# An antibody Fv against Helicobacter pullorum beta-lactamase

A helical glutamate, with a tyrosine next to it and a methionine a turn away, gave this site on Helicobacter pullorum beta-lactamase its character: a negative charge beside a largely hydrophobic patch. The binder was an antibody Fv, numbered here sequentially along each chain. All structures and binding effects described were model predictions and should not be taken for experimental results.

Target sequence: MKKSVFLILCLSGLAIAQQSNIYIYDGNAQSQAEAIWANWVEEFNYNKEACEAGRASACFKVGNAYRGGTGVKRSYKKSQEYFRKACKMGNEYGCMNMD

Starting Fv: VH: EVQLVESGGGLVQPGGSLRLSCAASGFTISKLFMNWVRQAPGKGLEWVGEIRVKAVDYTTHYAESVKGRFTISRDDSKNSLYLQMNSLKTEDTAVYYCARLALSGRSVINPEYWKAPWGQGTTVTVSS VL: DIVMTQTPLSLSVTPGQPASISCKSSQSLLYDGFFTLLNWVLQKPGQSPQRLIYEVSNRASGVPDRFSGSGSGTDFTLKISRVEAEDVGVYYCMQSVNGYTFGQGTKLEIK

This is the structural model for those sequences.
């Protein structure tokens, strides 16, 4: 039996984001890790779309995702590209994270 | 250890000019939006203006009360911020602070940027 | 311009009692759908201003947990759960969404 992982509770600040899928997993560590990853992928995709739609803070969050490898394969190069994009759009957090 | 130190204040006549400097130490300002804030005697804090970073061509923004008369610049190689004040009025009499007004400990991993220092201020007096 | 309005402009508080300061903005401080950029600054007598709270409720480094911030949209509150003598000074709210605008300040005194 799969049980819901508390995705919404772990995504503070994005809890009102449109979550379309809730996965119910067994309580073992592998099932929990798979649920966490799936939720990070949904968050990453949402933020990437919002960034492309011109939301500077979403570009900063995409940069963070590439830096930490959360919901996407880690990439320093991509992280820097998105931080620069956020910075150019006026988000100071993007500027602070550029090398 | 993190410090901002203003200098260049003094007494000037109306219509005069003055240049203020702000030296940062213990942290690097090149990636930070930097600000000037002033406080007239016995009054509250009034934002003067902002200068952004190289990646956005050092764009500046000013309060309406100083627009066209004041110019903010920076020299990232000297870790310094400047305020050029022209056509000074008696209403410009104040203590002038340089400051980092944004603070983000949670959204930035480099702890150097978690500090939000204000300088000690430098006094500008515009009087006949 | 975003106008910031504080109430009250002056408080006199018995030590150990709570204090509450209201700040209202002329427009929402929700930046880009993600951050509410409302800050609190304290200026103690004879000192430079210092950051107290950022993003509504996050305490700056070294700020005691008796200080708390709350609010959303256009309405914000700073609370001090138990006022101490070292809390005297002028408290300003400040928006950082579009330019920077300070409230008029609230002077806190010990009764």
């Amino acid at each position: 039996m799969k049980k819901s992982v508390f995705l919404i509770l772990c995504l503070s600040g994005l809890a009102i984001a449109q979550q379309s899928n809730i996965y119910i997993y067994d309580g073992n560590a592998q099932s929990q890790a798979e649920a966490i990853w799936a939720n990070w992928v949904e968050e990453f995709n949402y933020n990437k779309e919002a960034c492309e739609a011109g939301r500077a803070s979403a570009c900063f969050k995409v940069g963070n995702a590439y830096r930490g490898g959360t919901g996407v394969k880690r990439s320093y190069k991509k992280s820097q590209e998105y931080f620069r994009k956020a910075c150019k759009m006026g988000n100071e957090y993007g500027c602070m994270n550029m090398d | 250890e993190v410090q901002l130190v203003e200098s260049g204040g003094g007494l000037v006549q109306p219509g005069g000019s003055l240049r203020l400097s702000c030296a940062a130490s213990g942290f690097t300002i090149s990636k930070l939006f930097m600000n000037w804030v002033r406080q007239a005697p016995g009054k509250g804090l009034e934002w003067v203006g902002e200068i952004r970073v190289k990646a956005v061509d050092y764009t500046t923004h000013y309060a309406e009360s100083v627009k066209g008369r004041f110019t903010i610049s920076r020299d990232d190689s000297k870790n310094s911020l400047y305020l050029q004040m022209n056509s000074l009025k008696t209403e410009d009499t104040a203590v002038y602070y340089c400051a980092r007004l944004a603070l983000s400990g949670r959204s930035v991993i480099n702890p150097e940027y978690w500090k939000a220092p204000w300088g000690q201020g430098t006094t500008v007096t515009v009087s006949s | 311009d975003i106008v910031m309005t504080q109430t009250p402009l002056s408080l006199s508080v018995t030590p150990g009692q709570p204090a509450s300061i209201s700040c209202k903005s002329s427009q929402s401080l929700l930046y880009d759908g993600f951050f509410t950029l409302l800050n609190w600054v304290l200026q103690k007598p004879g000192q430079s201003p210092q950051r107290l709270i950022y993003e509504v409720s996050n305490r700056a480094s070294g700020v005691p947990d008796r200080f708390s911030g709350s609010g959303s949209g256009t309405d914000f509150t700073l609370k001090i759960s138990r006022v101490e003598a070292e809390d005297v000074g002028v408290y300003y709210c400040m928006q950082s969404v579009n330019g920077y605008t300070f409230g008029q300040g609230t002077k806190l005194e010990i009764k």

At the start, heavy-chain Phe33 lay against that glutamate, target Glu92, while heavy-chain Leu32, Val108 and Tyr113 gathered around target Met96. Both chains reached target Tyr93, and CDR-L1 covered a second patch from target Arg55 to Lys61. Each design was made from, and compared with, the best one so far, called the working design.

## CDR-L1 and target Ser57

Light-chain D32Y probably left the Fv binding much less tightly. The aspartate had hydrogen-bonded to the backbone of target Ala56 and Ser57 and to the serine hydroxyl. With tyrosine, the complex could not be modelled reliably. A short carboxylate suits the exposed amides at the start of a helix, a role that a bulky ring presumably could not fill. The starting Fv remained the working design.

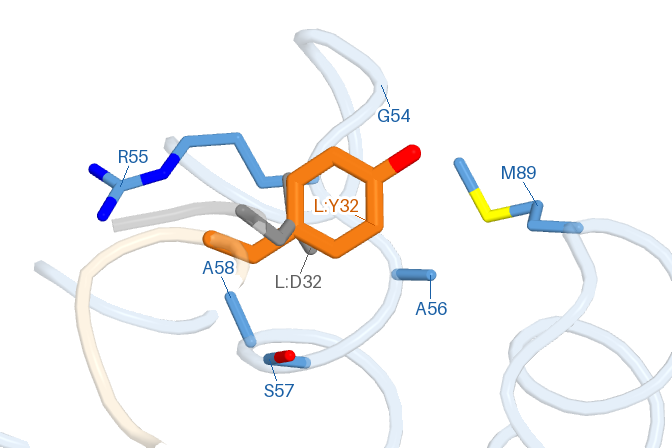
Light-chain D32Y near target Arg55, Ala56 and Ser57, with the old side chain gray, the new one orange and the target's residues blue. These views use one predicted model apiece and draw its polar contacts as dashes; the text counts only contacts that most of the models share.

## CDR-H3 and CDR-H1 around target Glu92 and Met96

Heavy-chain A102G, compared with the working design, was predicted to enhance affinity, and it was carried forward. Both alanine and glycine only grazed target Glu92. The gain appeared next door, where heavy-chain Leu103 made a backbone hydrogen bond to Glu92 and settled against it and target Tyr93. Removing the methyl probably let CDR-H3 sit more favorably, although heavy-chain Ser104 eased off Tyr93 and light-chain Phe34 off target Arg55.

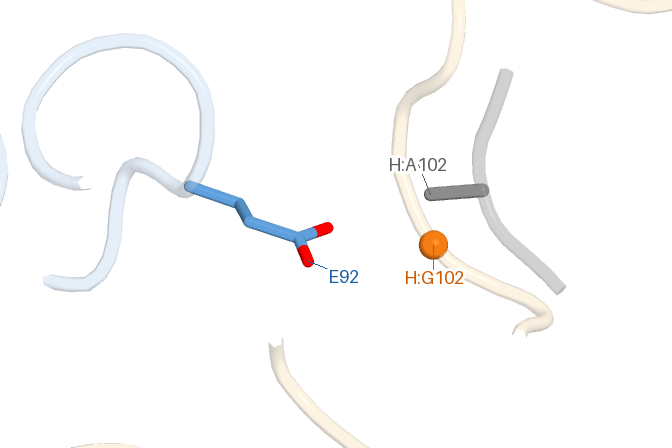
Heavy-chain A102G beside target Glu92.

The heavy-chain L103R+V108L design was modelled as a worse binder than the working design. Arg103 hardly reached target Glu92 despite its opposite charge, and the backbone bond was gone. Leu108 kept the valine's contact with target Tyr93 but lost Met96, while heavy-chain Ser107 came away from target Phe60 and Tyr93. A new salt bridge from heavy-chain Arg100 to Glu92 evidently did not compensate. Either swap could have been responsible.

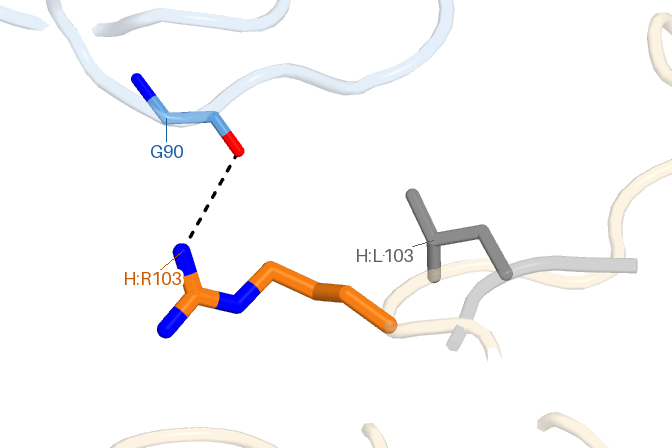
Heavy-chain L103R near target Gly90, with the old binder laid onto the new pose.

The computed verdict on heavy-chain K31Y+V108L was greatly reduced binding. Lys31, in CDR-H1, had hydrogen-bonded to the backbone of target Met98, and Val108 had rested on target Tyr93 and Met96. No dependable arrangement emerged for the new pair. V108L had now appeared in two weaker designs, which cast suspicion on it without isolating its effect.

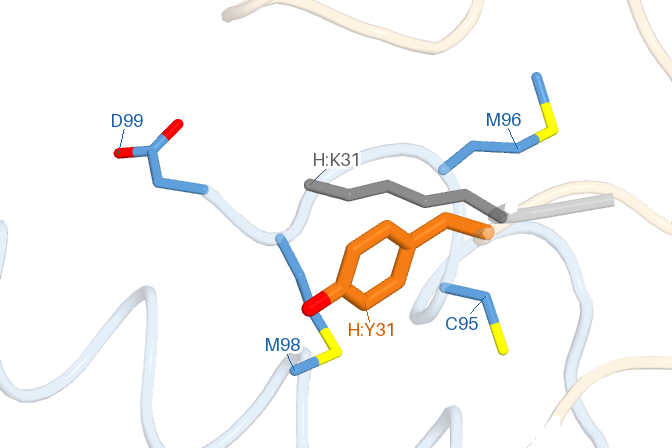
Heavy-chain K31Y near target Met96, Met98 and Asp99.

Heavy-chain L32E appeared in the prediction to impair binding severely. Leucine had given target Met96 a nonpolar neighbor, and with glutamate the Fv had no well-defined placement. The likely cost was bringing a charge against a thioether, which offers little in return for lost water. Repulsion from target Glu92 may have added to it.

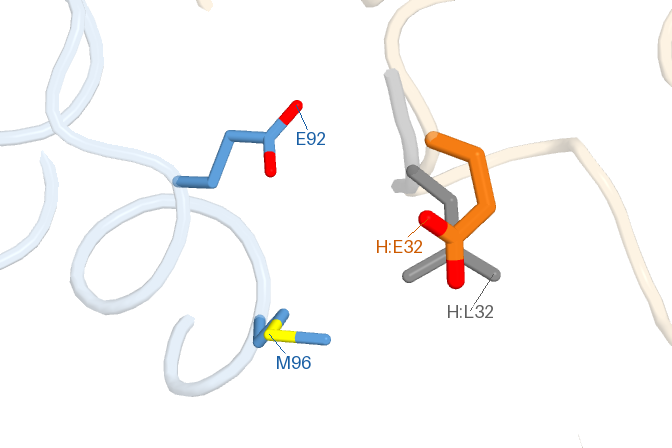
Heavy-chain L32E with target Glu92 and Met96.

Heavy-chain L103W probably left the modelled Fv binding about as tightly, so leucine stayed. Tryptophan preserved the backbone bond to target Glu92 and the packing against Glu92 and Tyr93, and extended to target Asn91. The heavy-chain Arg100 salt bridge also formed. The extra surface brought no clear benefit, suggesting that the main chain mattered more here than side-chain size.

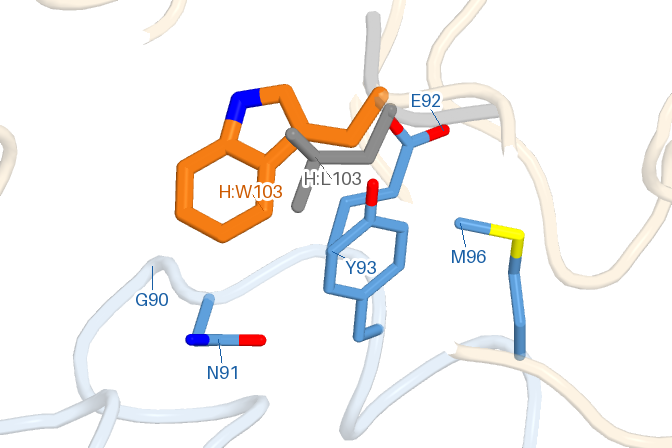
Heavy-chain L103W beside target Asn91, Glu92 and Tyr93.

Heavy-chain L103G+G105T, set against the working design, was predicted to preserve affinity and was not adopted. Gly103 gave up the leucine's packing but still bonded to target Glu92 through its backbone. Thr105 made no lasting contact, and heavy-chain Ser104 took over the backbone bond that Gly105 had made to target Tyr93. The leucine side chain looked dispensable, though new Ser104 packing on Tyr93 and the heavy-chain Arg100 salt bridge may have offset its loss.

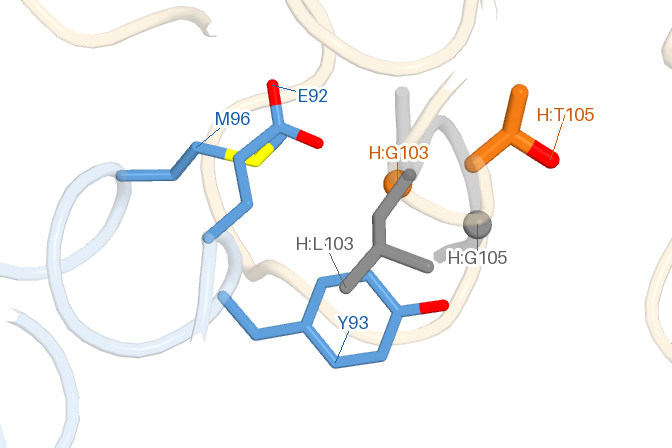
Heavy-chain L103G+G105T with target Glu92, Tyr93 and Met96.

## The flanking loops and the aromatic patch at target Phe60

The design with heavy-chain S104W + light-chain D32W was a far worse predicted binder than the working design. Ser104 had only brushed target Tyr93, whereas Asp32 had held the hydrogen-bond network at target Ala56 and Ser57. The new complex was too uncertain to assign contacts. Given D32Y, losing the aspartate could have been enough, leaving the effect of Trp104 unknown.

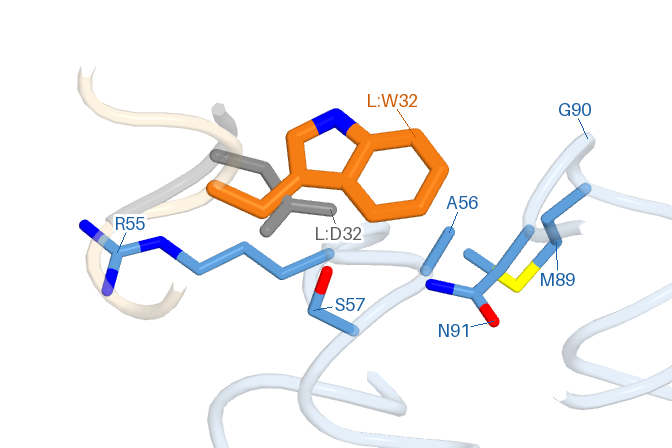
Light-chain D32W near target Arg55, Ala56 and Ser57, with the variant laid onto the earlier design's pose.

For heavy-chain V56Q+S107Y, the predicted verdict was improved binding, and both swaps joined A102G in the working design. In CDR-H2, Gln56 kept the valine's contact with target Lys88, and its longer, polar side chain reached the backbone of target Cys87. In CDR-H3, Tyr107 lay against target Phe60 and Tyr93, as serine had, while its backbone gained hydrogen bonds to target Arg67 and Asn97. A ring plausibly filled this aromatic patch better, but the credit could not be divided between the swaps.

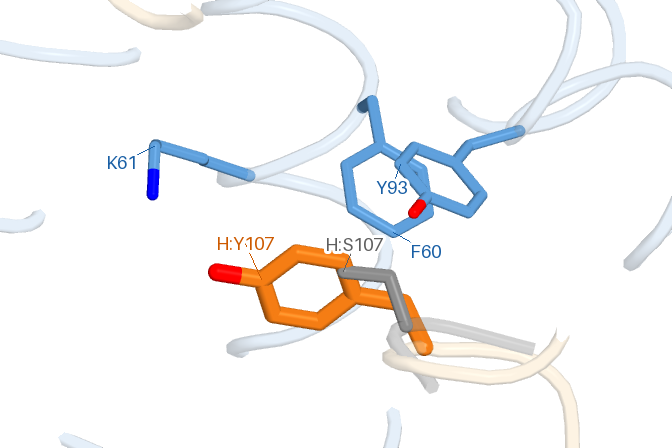
Heavy-chain S107Y beside target Phe60, Lys61 and Tyr93.

Heavy-chain F33V+Y107F appeared to impair modelled binding. Val33 still touched target Glu92 but lacked the phenylalanine's backbone bond to it, and heavy-chain Leu103 lost its own bond to Glu92 as well. Phe107 retained the aromatic packing and the backbone bond to target Asn97, but not that to Arg67. A looser hold on the glutamate was one plausible cause, although removing the tyrosine hydroxyl may also have mattered.

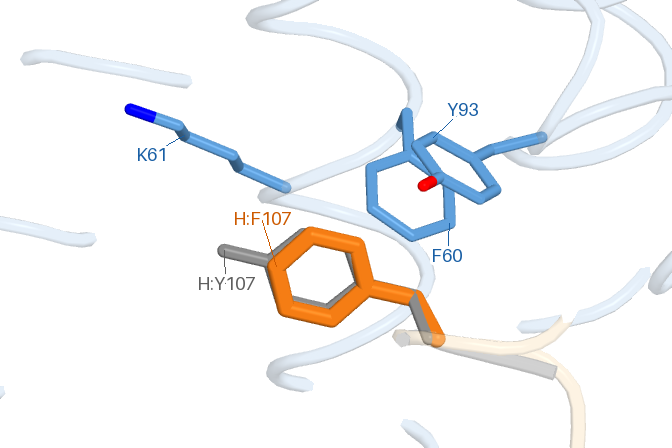
Heavy-chain Y107F with target Phe60, Lys61 and Tyr93.

Light-chain D32L+F35D was expected to leave the Fv binding much less tightly. Leucine is close to aspartate in size, but its side chain cannot hydrogen-bond to target Ala56 or Ser57. The other swap put a charge where Phe35 had covered target Ser57 and Tyr93. The prediction gave no trustworthy binding orientation, and either change in chemistry could have accounted for that.

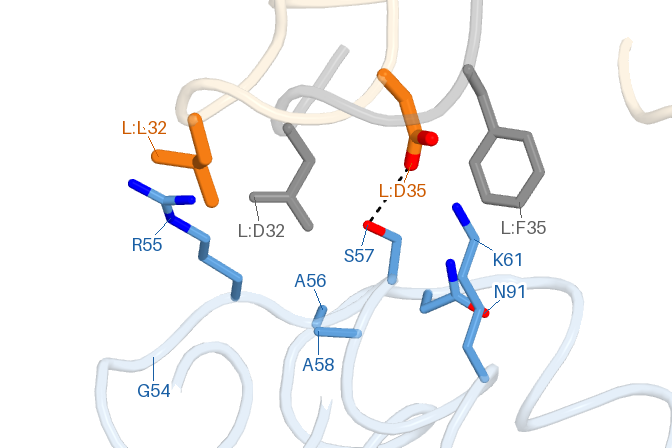
Light-chain D32L+F35D near target Arg55, Ala56, Ser57 and Lys61.

## The loops over target Glu92 and Tyr93

Heavy-chain L103S+S104G was predicted to enhance affinity over the working design, and both swaps were kept. Ser103 retained the backbone bond to target Glu92, added another through its hydroxyl, and fitted against Glu92 and Tyr93. Gly104 only skimmed target Tyr93 and Met96, while light-chain Phe35 gained contact with target Lys61. A small hydrogen-bond donor suits a carboxylate, though the glycine may have contributed by relaxing the loop.

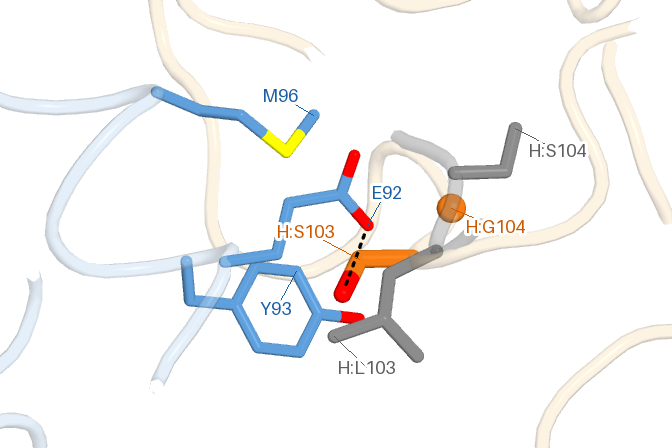
Heavy-chain L103S+S104G beside target Glu92, Tyr93 and Met96.

The heavy-chain F33Y+Y113L design was computed to be a worse binder than the working design. Tyr33 kept the backbone bond to target Glu92 and added a hydrogen bond to the backbone of target Gly90. Leu113 still met target Met96, and heavy-chain Arg100 engaged both Glu92 and Met96. Against these gains, position 33 lost contact with target Cys95, and heavy-chain Ser103 no longer packed against Glu92. The contacts did not clearly explain the decline.

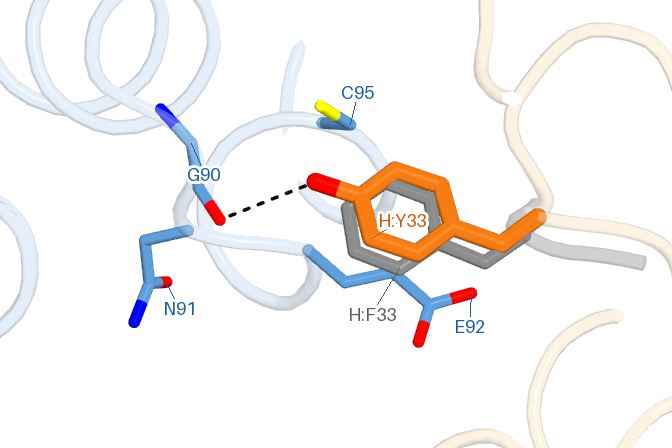
Heavy-chain F33Y near target Gly90, Glu92 and Cys95.

The modelled verdict on heavy-chain G102K+V108H was sharply reduced binding. Lys102 lay against target Glu92 without forming a salt bridge. Heavy-chain Arg100 did form one, but Ser103 lost its hydrogen bonds and packing with the glutamate. His108 bonded to the backbone of target Met96 and touched Met96 and Asn97, giving up Tyr93. Displacement of Ser103 seemed the likeliest cost, though neither swap was tested alone.

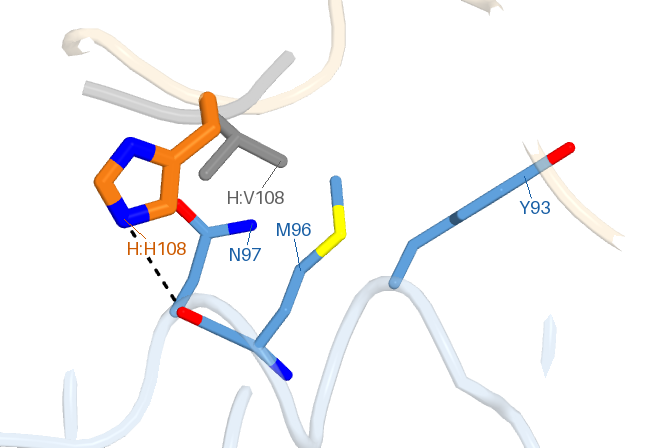
Heavy-chain V108H with target Tyr93, Met96 and Asn97.

Heavy-chain G102Y appeared to impair predicted binding greatly. The ring made only glancing contact with target Glu92 and Tyr93, and heavy-chain Ser103 again lost its hold on the glutamate, this time through a single swap. Taken with alanine and lysine, this suggested that a side chain at position 102 kept the next residue from seating on Glu92.

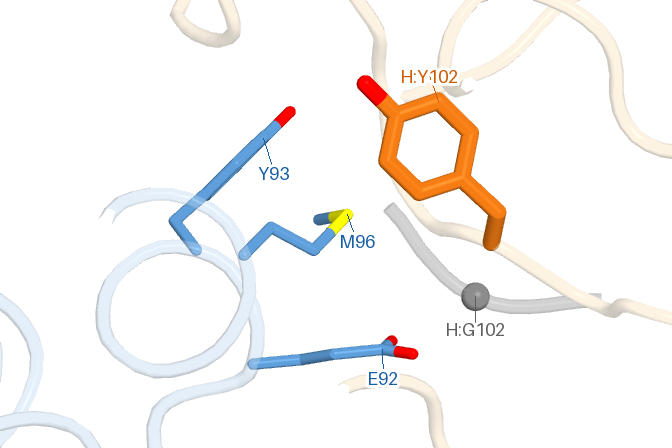
Heavy-chain G102Y beside target Glu92, Tyr93 and Met96.

## The helix bearing target Phe60 and Lys61

Heavy-chain S103I + light-chain F34I probably left the Fv binding less tightly, according to the model. Ile103 touched target Glu92, Tyr93 and Met96 but made no hydrogen bond to the glutamate. Ile34 stayed on target Ser57, Ala58 and Lys61, yet fell short of Asn47 and Arg55, which the broader ring had reached. Both the lost polar bonds and the reduced coverage could have contributed.

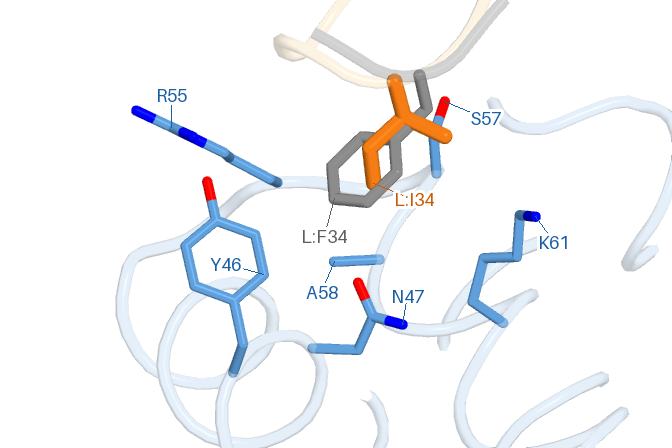
Light-chain F34I near target Asn47, Arg55, Ser57, Ala58 and Lys61.

Heavy-chain Y107S, compared with the working design, was predicted to reduce affinity greatly. Returning to serine kept contact with target Tyr93 but lost Phe60 and the backbone bonds to target Arg67 and Asn97. Heavy-chain Ser103 also let go of target Glu92. This swap isolated the tyrosine's value in this background and suggested that its ring braced CDR-H3 well beyond its own contacts.

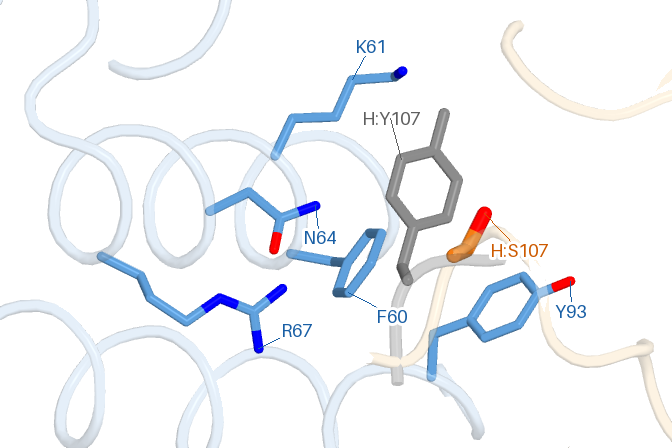
Heavy-chain Y107S with target Phe60, Arg67 and Tyr93.

## The whole interface

The best design overall carried heavy-chain V56Q+A102G+L103S+S104G+S107Y with an unchanged light chain. It was predicted to bind far better than the starting Fv, and its interface was modelled with confidence.

Final Fv: VH: EVQLVESGGGLVQPGGSLRLSCAASGFTISKLFMNWVRQAPGKGLEWVGEIRVKAQDYTTHYAESVKGRFTISRDDSKNSLYLQMNSLKTEDTAVYYCARLGSGGRYVINPEYWKAPWGQGTTVTVSS VL: DIVMTQTPLSLSVTPGQPASISCKSSQSLLYDGFFTLLNWVLQKPGQSPQRLIYEVSNRASGVPDRFSGSGSGTDFTLKISRVEAEDVGVYYCMQSVNGYTFGQGTKLEIK

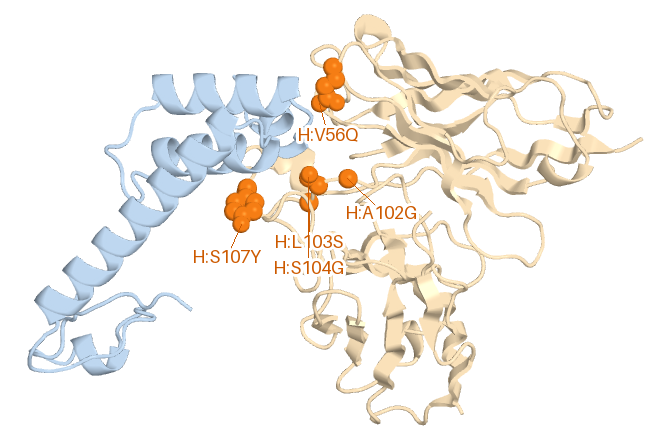
The whole final complex, with the target pale blue, the binder pale orange and the side chains that differ from the start as orange spheres.

At target Glu92, the predictions favored hydrogen bonds from the backbones of heavy-chain Phe33 and residue 103. That went best with glycine at heavy-chain position 102, followed by serine and glycine. Position 103 tolerated very different sizes in designs that kept its backbone bond. Added positive charge showed no benefit, and the heavy-chain Arg100 salt bridge never accompanied an improvement.

Around the glutamate, they favored tyrosine at heavy-chain position 107 against target Phe60 and Tyr93, and hydrophobic cover for target Met96 from heavy-chain Leu32, Val108 and Tyr113. At target Ala56 and Ser57, they favored the short carboxylate of light-chain Asp32, since every design without it fared far worse. Heavy-chain Gln56 and light-chain Phe34 and Phe35 suited the edges, though their support, like that for heavy-chain Phe33, Val108 and Tyr113, came only from paired swaps. The clearest things to avoid were a side chain at heavy-chain 102, an acid at heavy-chain 32, loss of the ring at heavy-chain 107, and aromatic or aliphatic replacements for light-chain Asp32.